# A nanobody against a fibronectin type-III domain of human Tie-1

This site on the receptor tyrosine kinase Tie-1 poses a mixed chemical problem. Its strands offer nonpolar side chains and backbone groups, while the neighboring loops carry amides, acids and a methionine. A binder has to cover the nonpolar surface and also replace the hydrogen bonds that polar groups lose when water is displaced.

Target sequence: PPVPLAAPRLLTKQSRQLVVSPLVSFSGDGPISTVRLHYRPQDSTMDWSTIVVDPSENVTLMNLRPKTGYSVRVQLSRPGEGGEGAWGPPTLMTTDCPEP

Starting nanobody (VHH) sequence: QVQLQESGGGLVQAGGSLRLSCAASGGTSSIGGMGWFRQAPGKEREFVAASFWFIDSTYYADSVRGRFTISRDNAKNTVYLEMNSLKPEDTAVYYCAAQSDNVMAKRSRYAYAFWGQGTQVTVSS

The two are predicted to dock like this:
């Protein structure tokens, strides 16, 4: 199963949105069929919010709190039974200050 | 709970046109975008077109660009798919789908949380 070697990459940010590239370098065999993305506010005790996407597609996280750090991580999956890999390292992505 | 209802499918000759409709009801204020997918027998469900409210953008699969047009009526929470120059390979069950307003991933079927029951489109040669 694939093991992510990096955290997902932040492409752009706004006050209430983050655009994230979910596919990261990984060890193990591909191809990668899906990516599970987790996010939550940095200091939250809440369960992770989860989104599943194709690896080639950027994800826009919307309706986020302004000026708030979010912890974001991914899990990669190969096709078929037993294809889910381990969770990769999280990274901090911070939204911009509120718009006037 | 959001419910989606497709209509407008049917049998049409190659080269013909068809218009699909999808009406959303129940909790529609939480919808951020709607789109269409299709599935031919024995194949995976594939992306066709989508429209997103927040960025006023439309997206199409390469196989339908220039022939299909997605549009919406915000007052009725309805999206339409105008299908022109239809080909036999367009034959499939067409599904309406919607994403919640907390995510946008235009092509990924996994990001669409709500689905209709589908409408059959058959294009004869």
């Amino acid at each position: 199963p694939p093991v992510p070697l990096a955290a997902p990459r932040l492409l752009t940010k706004q006050s209430r949105q983050l655009v994230v590239s979910p596919l990261v370098s990984f060890s193990g065999d591909g191809p990668i069929s899906t990516v599970r993305l987790h996010y939550r506010p940095q200091d939250s005790t809440m369960d992770w919010s989860t989104i599943v996407v194709d690896p080639s597609e950027n994800v826009t996280l919307m309706n986020l709190r302004p000026k708030t750090g979010y912890s974001v991580r991914v899990q990669l999956s190969r096709p078929g039974e037993g294809g889910e890999g381990a969770w990769g390292p999280p990274t901090l992505m911070t939204t911009d200050c509120p718009e006037p | 709970q959001v419910q989606l209802q497709e209509s407008g499918g049917g049998l049409v000759q190659a080269g013909g046109s068809l218009r699909l409709s999808c009406a959303a009801s129940g909790g529609t204020s939480s919808i951020g975008g709607m789109g269409w997918f299709r599935q031919a027998p024995g194949k995976e469900r594939e992306f066709v077109a989508a429209s997103f409210w927040f960025i006023d953008s439309t997206y199409y699969a390469d196989s339908v660009r220039g022939r299909f047009t997605i549009s919406r009526d915000n007052a009725k929470n309805t999206v339409y798919l105008e299908m022109n120059s239809l080909k036999p390979e367009d034959t499939a069950v067409y599904y309406c789908a919607a994403q919640s307003d907390n995510v946008m991933a235009k092509r990924s079927r996994y990001a669409y949380a709500f689905w209709g029951q589908g409408t059959q489109v058959t294009v004869s040669s």

None of these binders has been made or assayed, so all structures and binding outcomes are predictions. Numbering is sequential along each chain and follows no antibody scheme.

In the starting model, the binder's CDR3 supplies most of the interface. D101 hydrogen bonds to target N63, and N102 and M104 pair backbone to backbone with target M62 and T60, respectively. V103 rests against target I51, and A105 through S108 gather around target E57. Y110 covers target T34 and V52, while F54 in CDR2 lies against target M62.

Each step applies one or two mutations to the template, meaning the best design so far, and is judged against it.

## CDR2 and the CDR3 segment around target E57

Step 1. Following I55G, the complex shows improved predicted binding. Neither isoleucine nor glycine at this CDR2 position keeps a steady contact with the target, but the neighboring F54 now reaches target Q17 as well as M62. The effect therefore looks indirect: glycine allows backbone angles that a branched residue resists, and may let the adjacent ring settle better. I55G is carried forward.

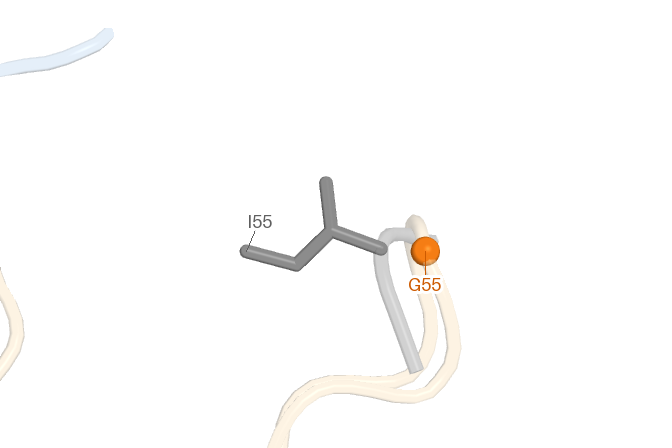
Close-up of I55G, with the old side chain gray and the new one orange; target residues, blue in close-ups, are too distant to appear here. Dashes in these pictures mark polar contacts in a single prediction; some don't hold up in repeat predictions, and the text doesn't count them.

Step 2. Carrying R107S/S108Y, the binder is expected to attach far less firmly. In the template, the backbones of both residues hydrogen bond to target E57, and S108 also fits against target V53 and bonds to the backbone of D54. The variant cannot be placed on the target with confidence. A tyrosine is plausibly too large for the serine's niche, although the loss of the arginine may also matter. The template stays as it is.

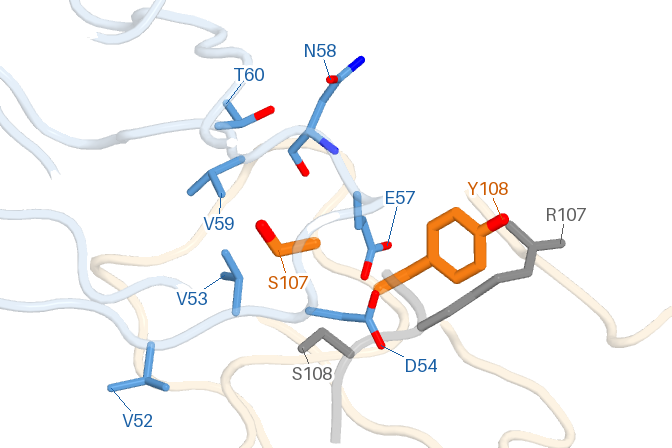
R107S/S108Y laid onto the template's pose, beside target V53, D54, E57 and their neighbors.

Step 3. F54Y/K106I gives what is predicted to be a far better binder than the template. Y54 keeps the ring's contacts with target Q17 and M62 and adds hydrogen bonds to Q14 and Q17, whose amides are natural partners for a hydroxyl. I106 retains the backbone bond that lysine makes to target E57. Elsewhere, binder S108 gains a further hydrogen bond to E57, and M104 stops resting against target T60.

The tyrosine offers the more visible explanation, but the mutations arrive together and their shares are unknown. Both are kept, and the template becomes F54Y/I55G/K106I.

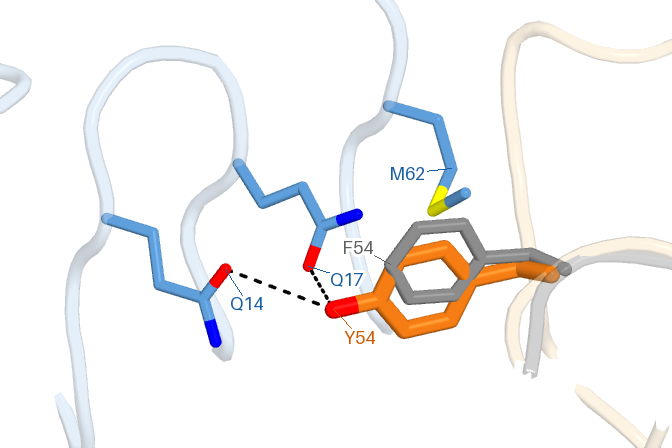
F54Y with target Q14, Q17 and M62.

## CDR3 along target T60 to N63

Step 4. For the N102Q/S108E variant, the computed verdict is a severely impaired binder. In the template, N102 pairs with the backbone of target M62, and S108 nestles among target V53, D54 and E57. No reliable bound arrangement emerges for the variant. Glutamate would bring extra length and a negative charge next to the target's acids, a likely liability, though the longer amide at position 102 could contribute too. Neither mutation is kept.

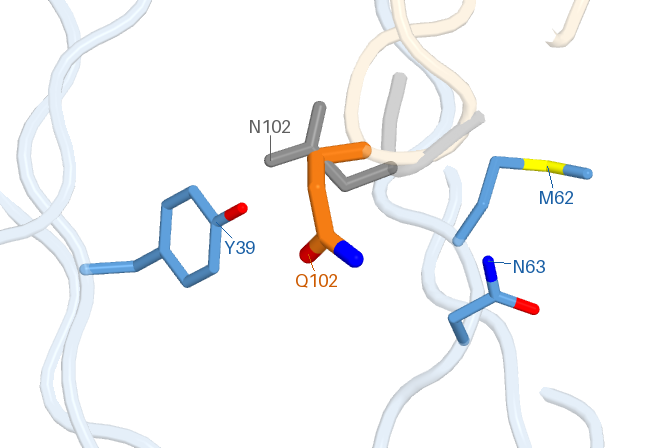
N102Q superimposed on the template's pose, with target Y39, M62 and N63.

Step 5. M104F/I106K is predicted to strongly disfavor complex formation. The template's M104 pairs with the backbone of target T60 and leans on M62, while I106 bonds through its backbone to target E57. The variant's placement is too uncertain to assign contacts. Lysine at 106 is compatible with a bound model in the earlier designs, so suspicion falls on the rigid phenyl ring replacing a flexible methionine. The reversion may carry its own cost, however, and the pair is dropped.

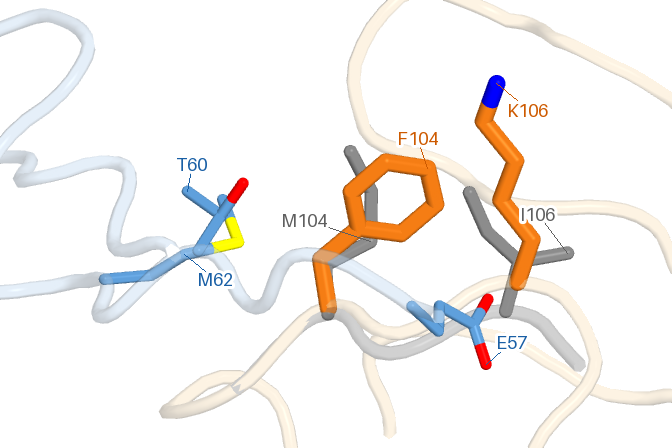
M104F/I106K with target E57, T60 and M62.

Step 6. Following N102G, the modelled complex shows greatly impaired binding. The backbone pairing with target M62 survives, but binder D101 loses its backbone bond to target N63. New contacts from M104 to target T60 and from S108 to target D54 evidently do not compensate. Glycine may make this stretch too flexible, which suggests that a side chain can matter even where the residue bonds through its main chain. The template keeps N102.

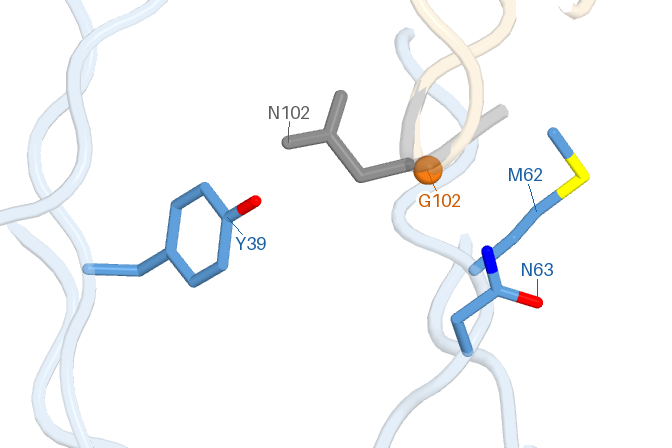
N102G with target Y39, M62 and N63.

## CDR2 beside target Q14, Q17 and M62

Step 7. With Y54F/I106L, the binder is predicted to attach less firmly. F54 lacks the hydroxyl for bonding to target Q14 and Q17, and here it holds no steady contact at all, while binder F52 comes to lie against target M62. L106 preserves the backbone bond to target E57. This fits the idea that a polar group anchors the ring at 54, although an effect of leucine's different shape cannot be excluded. The template is unchanged.

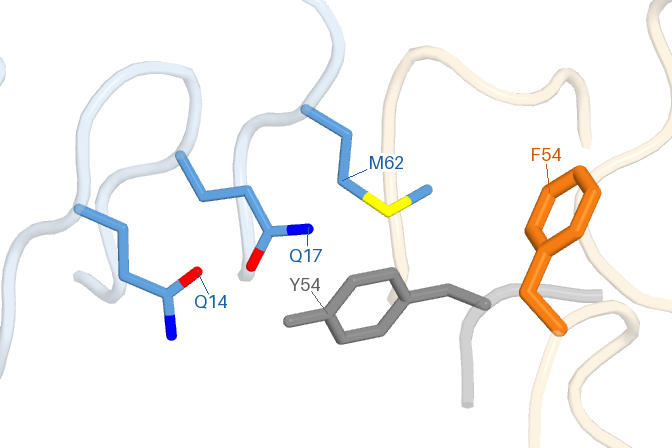
Y54F with target Q14, Q17 and M62.

Step 8. G55I yields a poorer predicted binder than the template. As before, neither residue at 55 engages the target steadily, and the only contact gained is between binder M104 and target T60. The contacts do not explain the decline. The result does agree with step 1, now with tyrosine next door, and is consistent with an effect on the shape of CDR2. G55 stays.

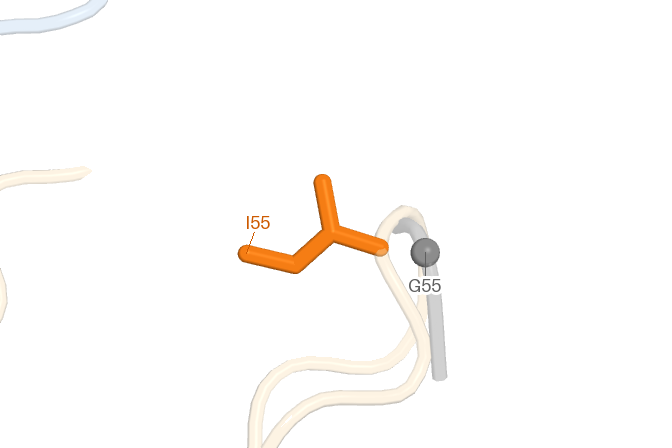
G55I, with no target residue near enough to be drawn.

Step 9. The computed verdict on Y54H is a roughly equivalent binder. Histidine keeps a hydrogen bond to target Q17 and contact with M62, while giving up the bond to Q14 and the close packing against Q17. A smaller ring that can still hydrogen bond seems sufficient, so the link to Q14 appears dispensable. With no clear gain, the template retains Y54.

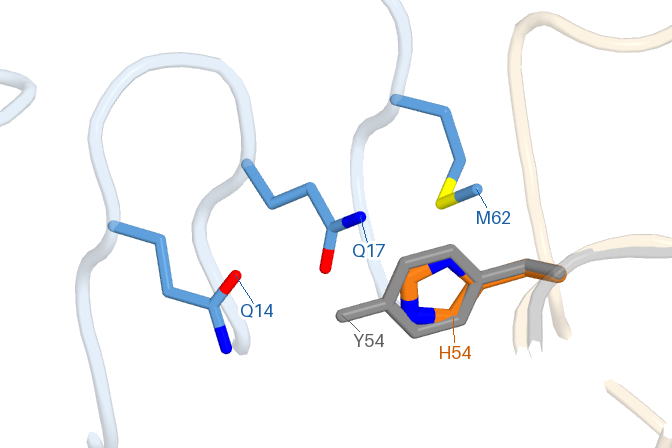
Y54H with target Q14, Q17 and M62.

## CDR3 facing target V53 and E57 to V59

Step 10. A105Y is expected to weigh heavily against complex formation. The template's alanine only grazes target V53, E57, N58 and V59, and the tyrosine variant has no dependable bound model. Such light contact can mean either spare room or a narrow gap that accepts little more than a methyl group. This result points toward the narrow gap, and the mutation is dropped.

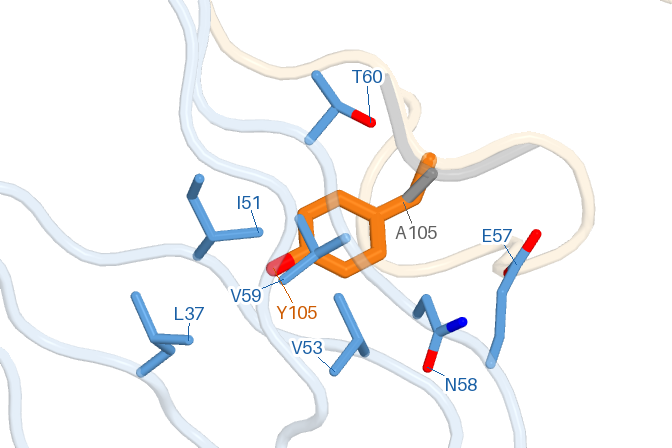
A105Y laid onto the template's pose, among target residues including I51, V53, E57 and V59.

Step 11. After D101P/A105S, predicted binding is much weaker. P101 keeps a backbone bond to target N63. S105 hydrogen bonds to target E57 and presses against V59, but binder S108 loses its side-chain bond to E57. The new serine may compete for that glutamate, or proline may strain the start of the loop, and this step cannot separate the two. Neither mutation enters the template.

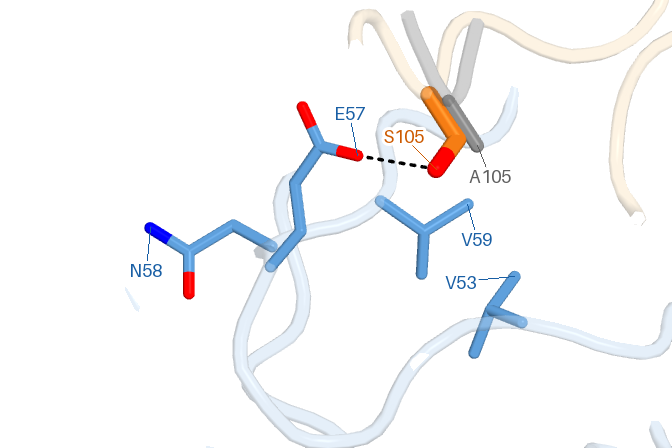
A105S with target V53, E57, N58 and V59.

Step 12. Carrying A105I, the binder is modelled as attaching far less firmly. Isoleucine makes fuller contact with target E57 and V59 than alanine does. Meanwhile, binder S108 loses its contact with target V53, its bond to the D54 backbone and its side-chain bond to E57. The branched side chain probably wedges the loop away from the surface, gaining local packing at the expense of the serine's network. A105 remains.

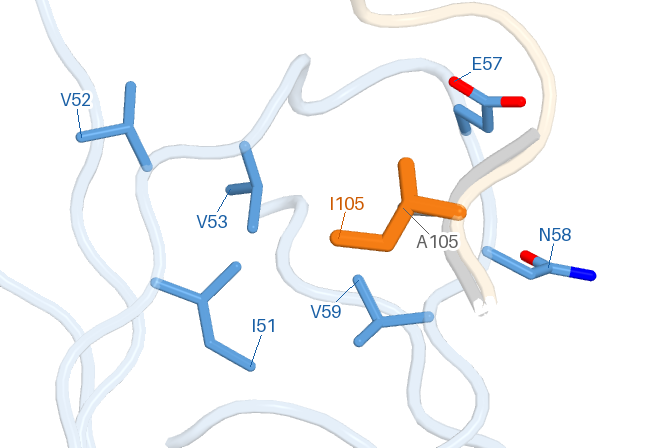
A105I with target I51 to V53 and E57 to V59.

Step 13. Y54N/A105F is predicted to make a far poorer binder than the template. It removes the ring that lies against target Q17 and M62 and introduces another where alanine brushes target V53 and V59. The variant finds no trustworthy position on the target, so its contacts cannot be read. Either change could be responsible on this evidence, and both are discarded.

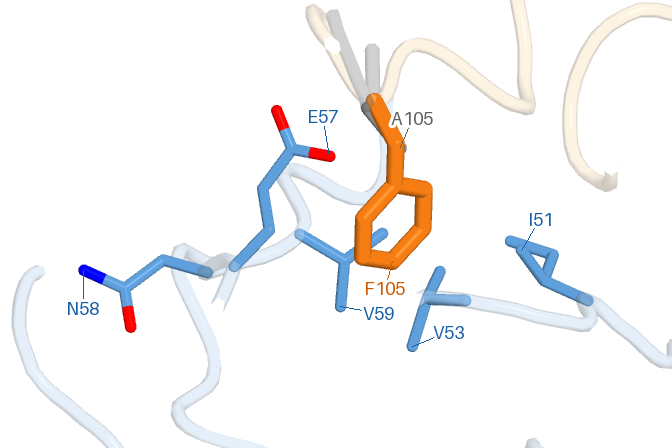
A105F from the double mutant, laid onto the template's pose near target I51, V53, E57, N58 and V59.

Step 14. For A105F alone, the predicted verdict is a severely impaired binder. Even with Y54 in place, the model gives no credible complex. Replacing the alanine beside target V53 and V59 with phenylalanine is thus enough for a loss like that in step 13, and the effect of Y54N remains unknown. Together with tyrosine and isoleucine, it suggests a tight size limit at 105. The template stands.

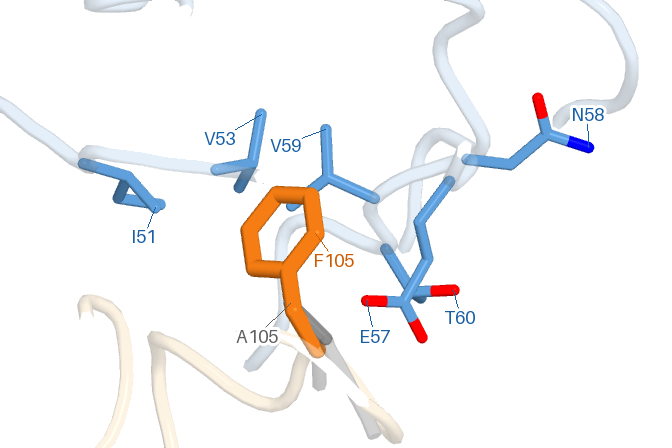
A105F superimposed on the template's pose, with target I51, V53 and E57 to T60.

## CDR3 at the target strands bearing T34 and V52

Step 15. S108M/A111F is computed to strongly disfavor complex formation. In the template, S108 engages target V53, D54 and E57, and A111 pairs backbone to backbone with target V52. How the variant would sit is unresolved. Methionine cannot replace the serine hydroxyl, and a bulky ring at 111 could hold the backbones apart, so either mutation may be costly. Neither is carried forward.

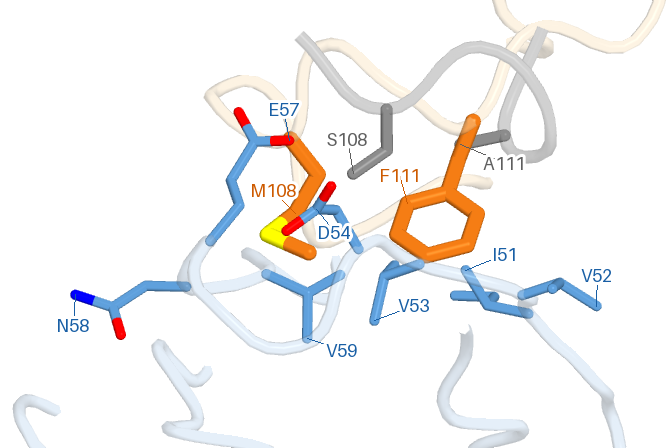
S108M/A111F laid onto the template's pose, with target I51 to D54 and E57 to V59.

Step 16. Following D101S/Y110F, predicted binding is essentially unchanged. S101 keeps the backbone bond to target N63 and adds a side-chain bond to the same residue. F110 covers target T34 and V52 as tyrosine does. Unless the two effects cancel, neither the charge at 101 nor the hydroxyl at 110 seems to contribute much. The template is retained.

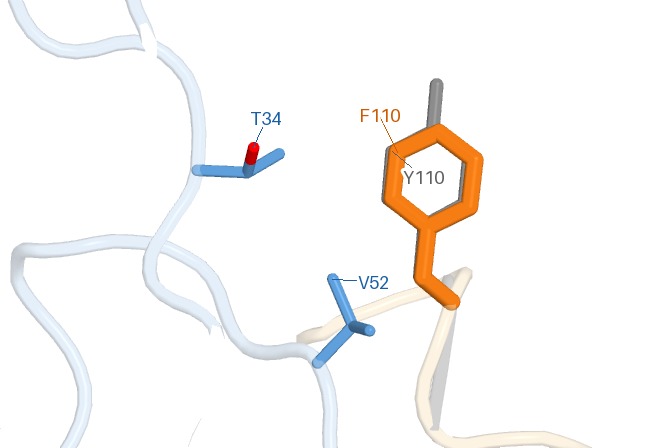
Y110F with target T34 and V52.

## The whole interface

The best design overall is F54Y/I55G/K106I, reached in step 3. It is predicted to bind far better than the starting nanobody, and its interface is modelled with moderate confidence.

Final sequence: QVQLQESGGGLVQAGGSLRLSCAASGGTSSIGGMGWFRQAPGKEREFVAASFWYGDSTYYADSVRGRFTISRDNAKNTVYLEMNSLKPEDTAVYYCAAQSDNVMAIRSRYAYAFWGQGTQVTVSS

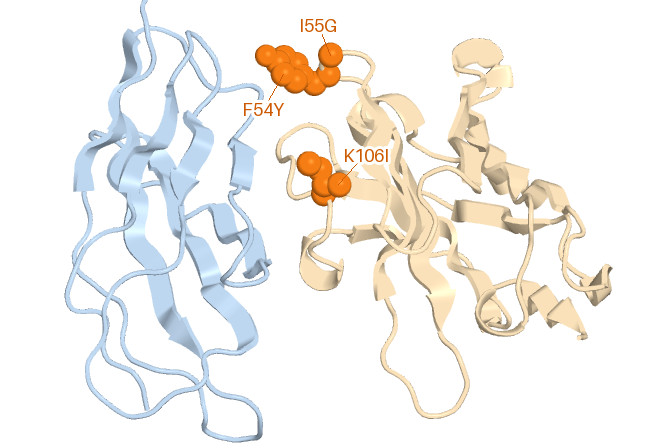
The final complex, with the target pale blue, the binder pale orange and the side chains changed by F54Y/I55G/K106I as orange spheres.

The predictions favor a binder whose CDR3 backbone lies close against Tie-1. Main-chain hydrogen bonds run from binder 101 to target N63, 102 to M62, 104 to T60, 106 through 108 to E57, and 111 to V52. Nonpolar cover comes from V103 on target I51, M104 on M62, and a tyrosine or phenylalanine at 110 on T34 and V52. Within this loop, the favored design has asparagine at 102, alanine at 105 and a small, hydrogen-bonding serine at 108. It also has isoleucine at 106, whose own contribution is never isolated.

In CDR2, the predictions favor a ring at 54 that can both touch target M62 and hydrogen bond to Q17, either tyrosine or histidine, with glycine preferred over isoleucine at 55.

The clearest things to avoid are bulk at 105 and glycine at 102. Larger residues at 108 and phenylalanine at 104 also accompany large predicted losses, though only in paired mutations. At this site, the models favor side chains that leave the loop's existing hydrogen bonds intact over those that add packing at their expense.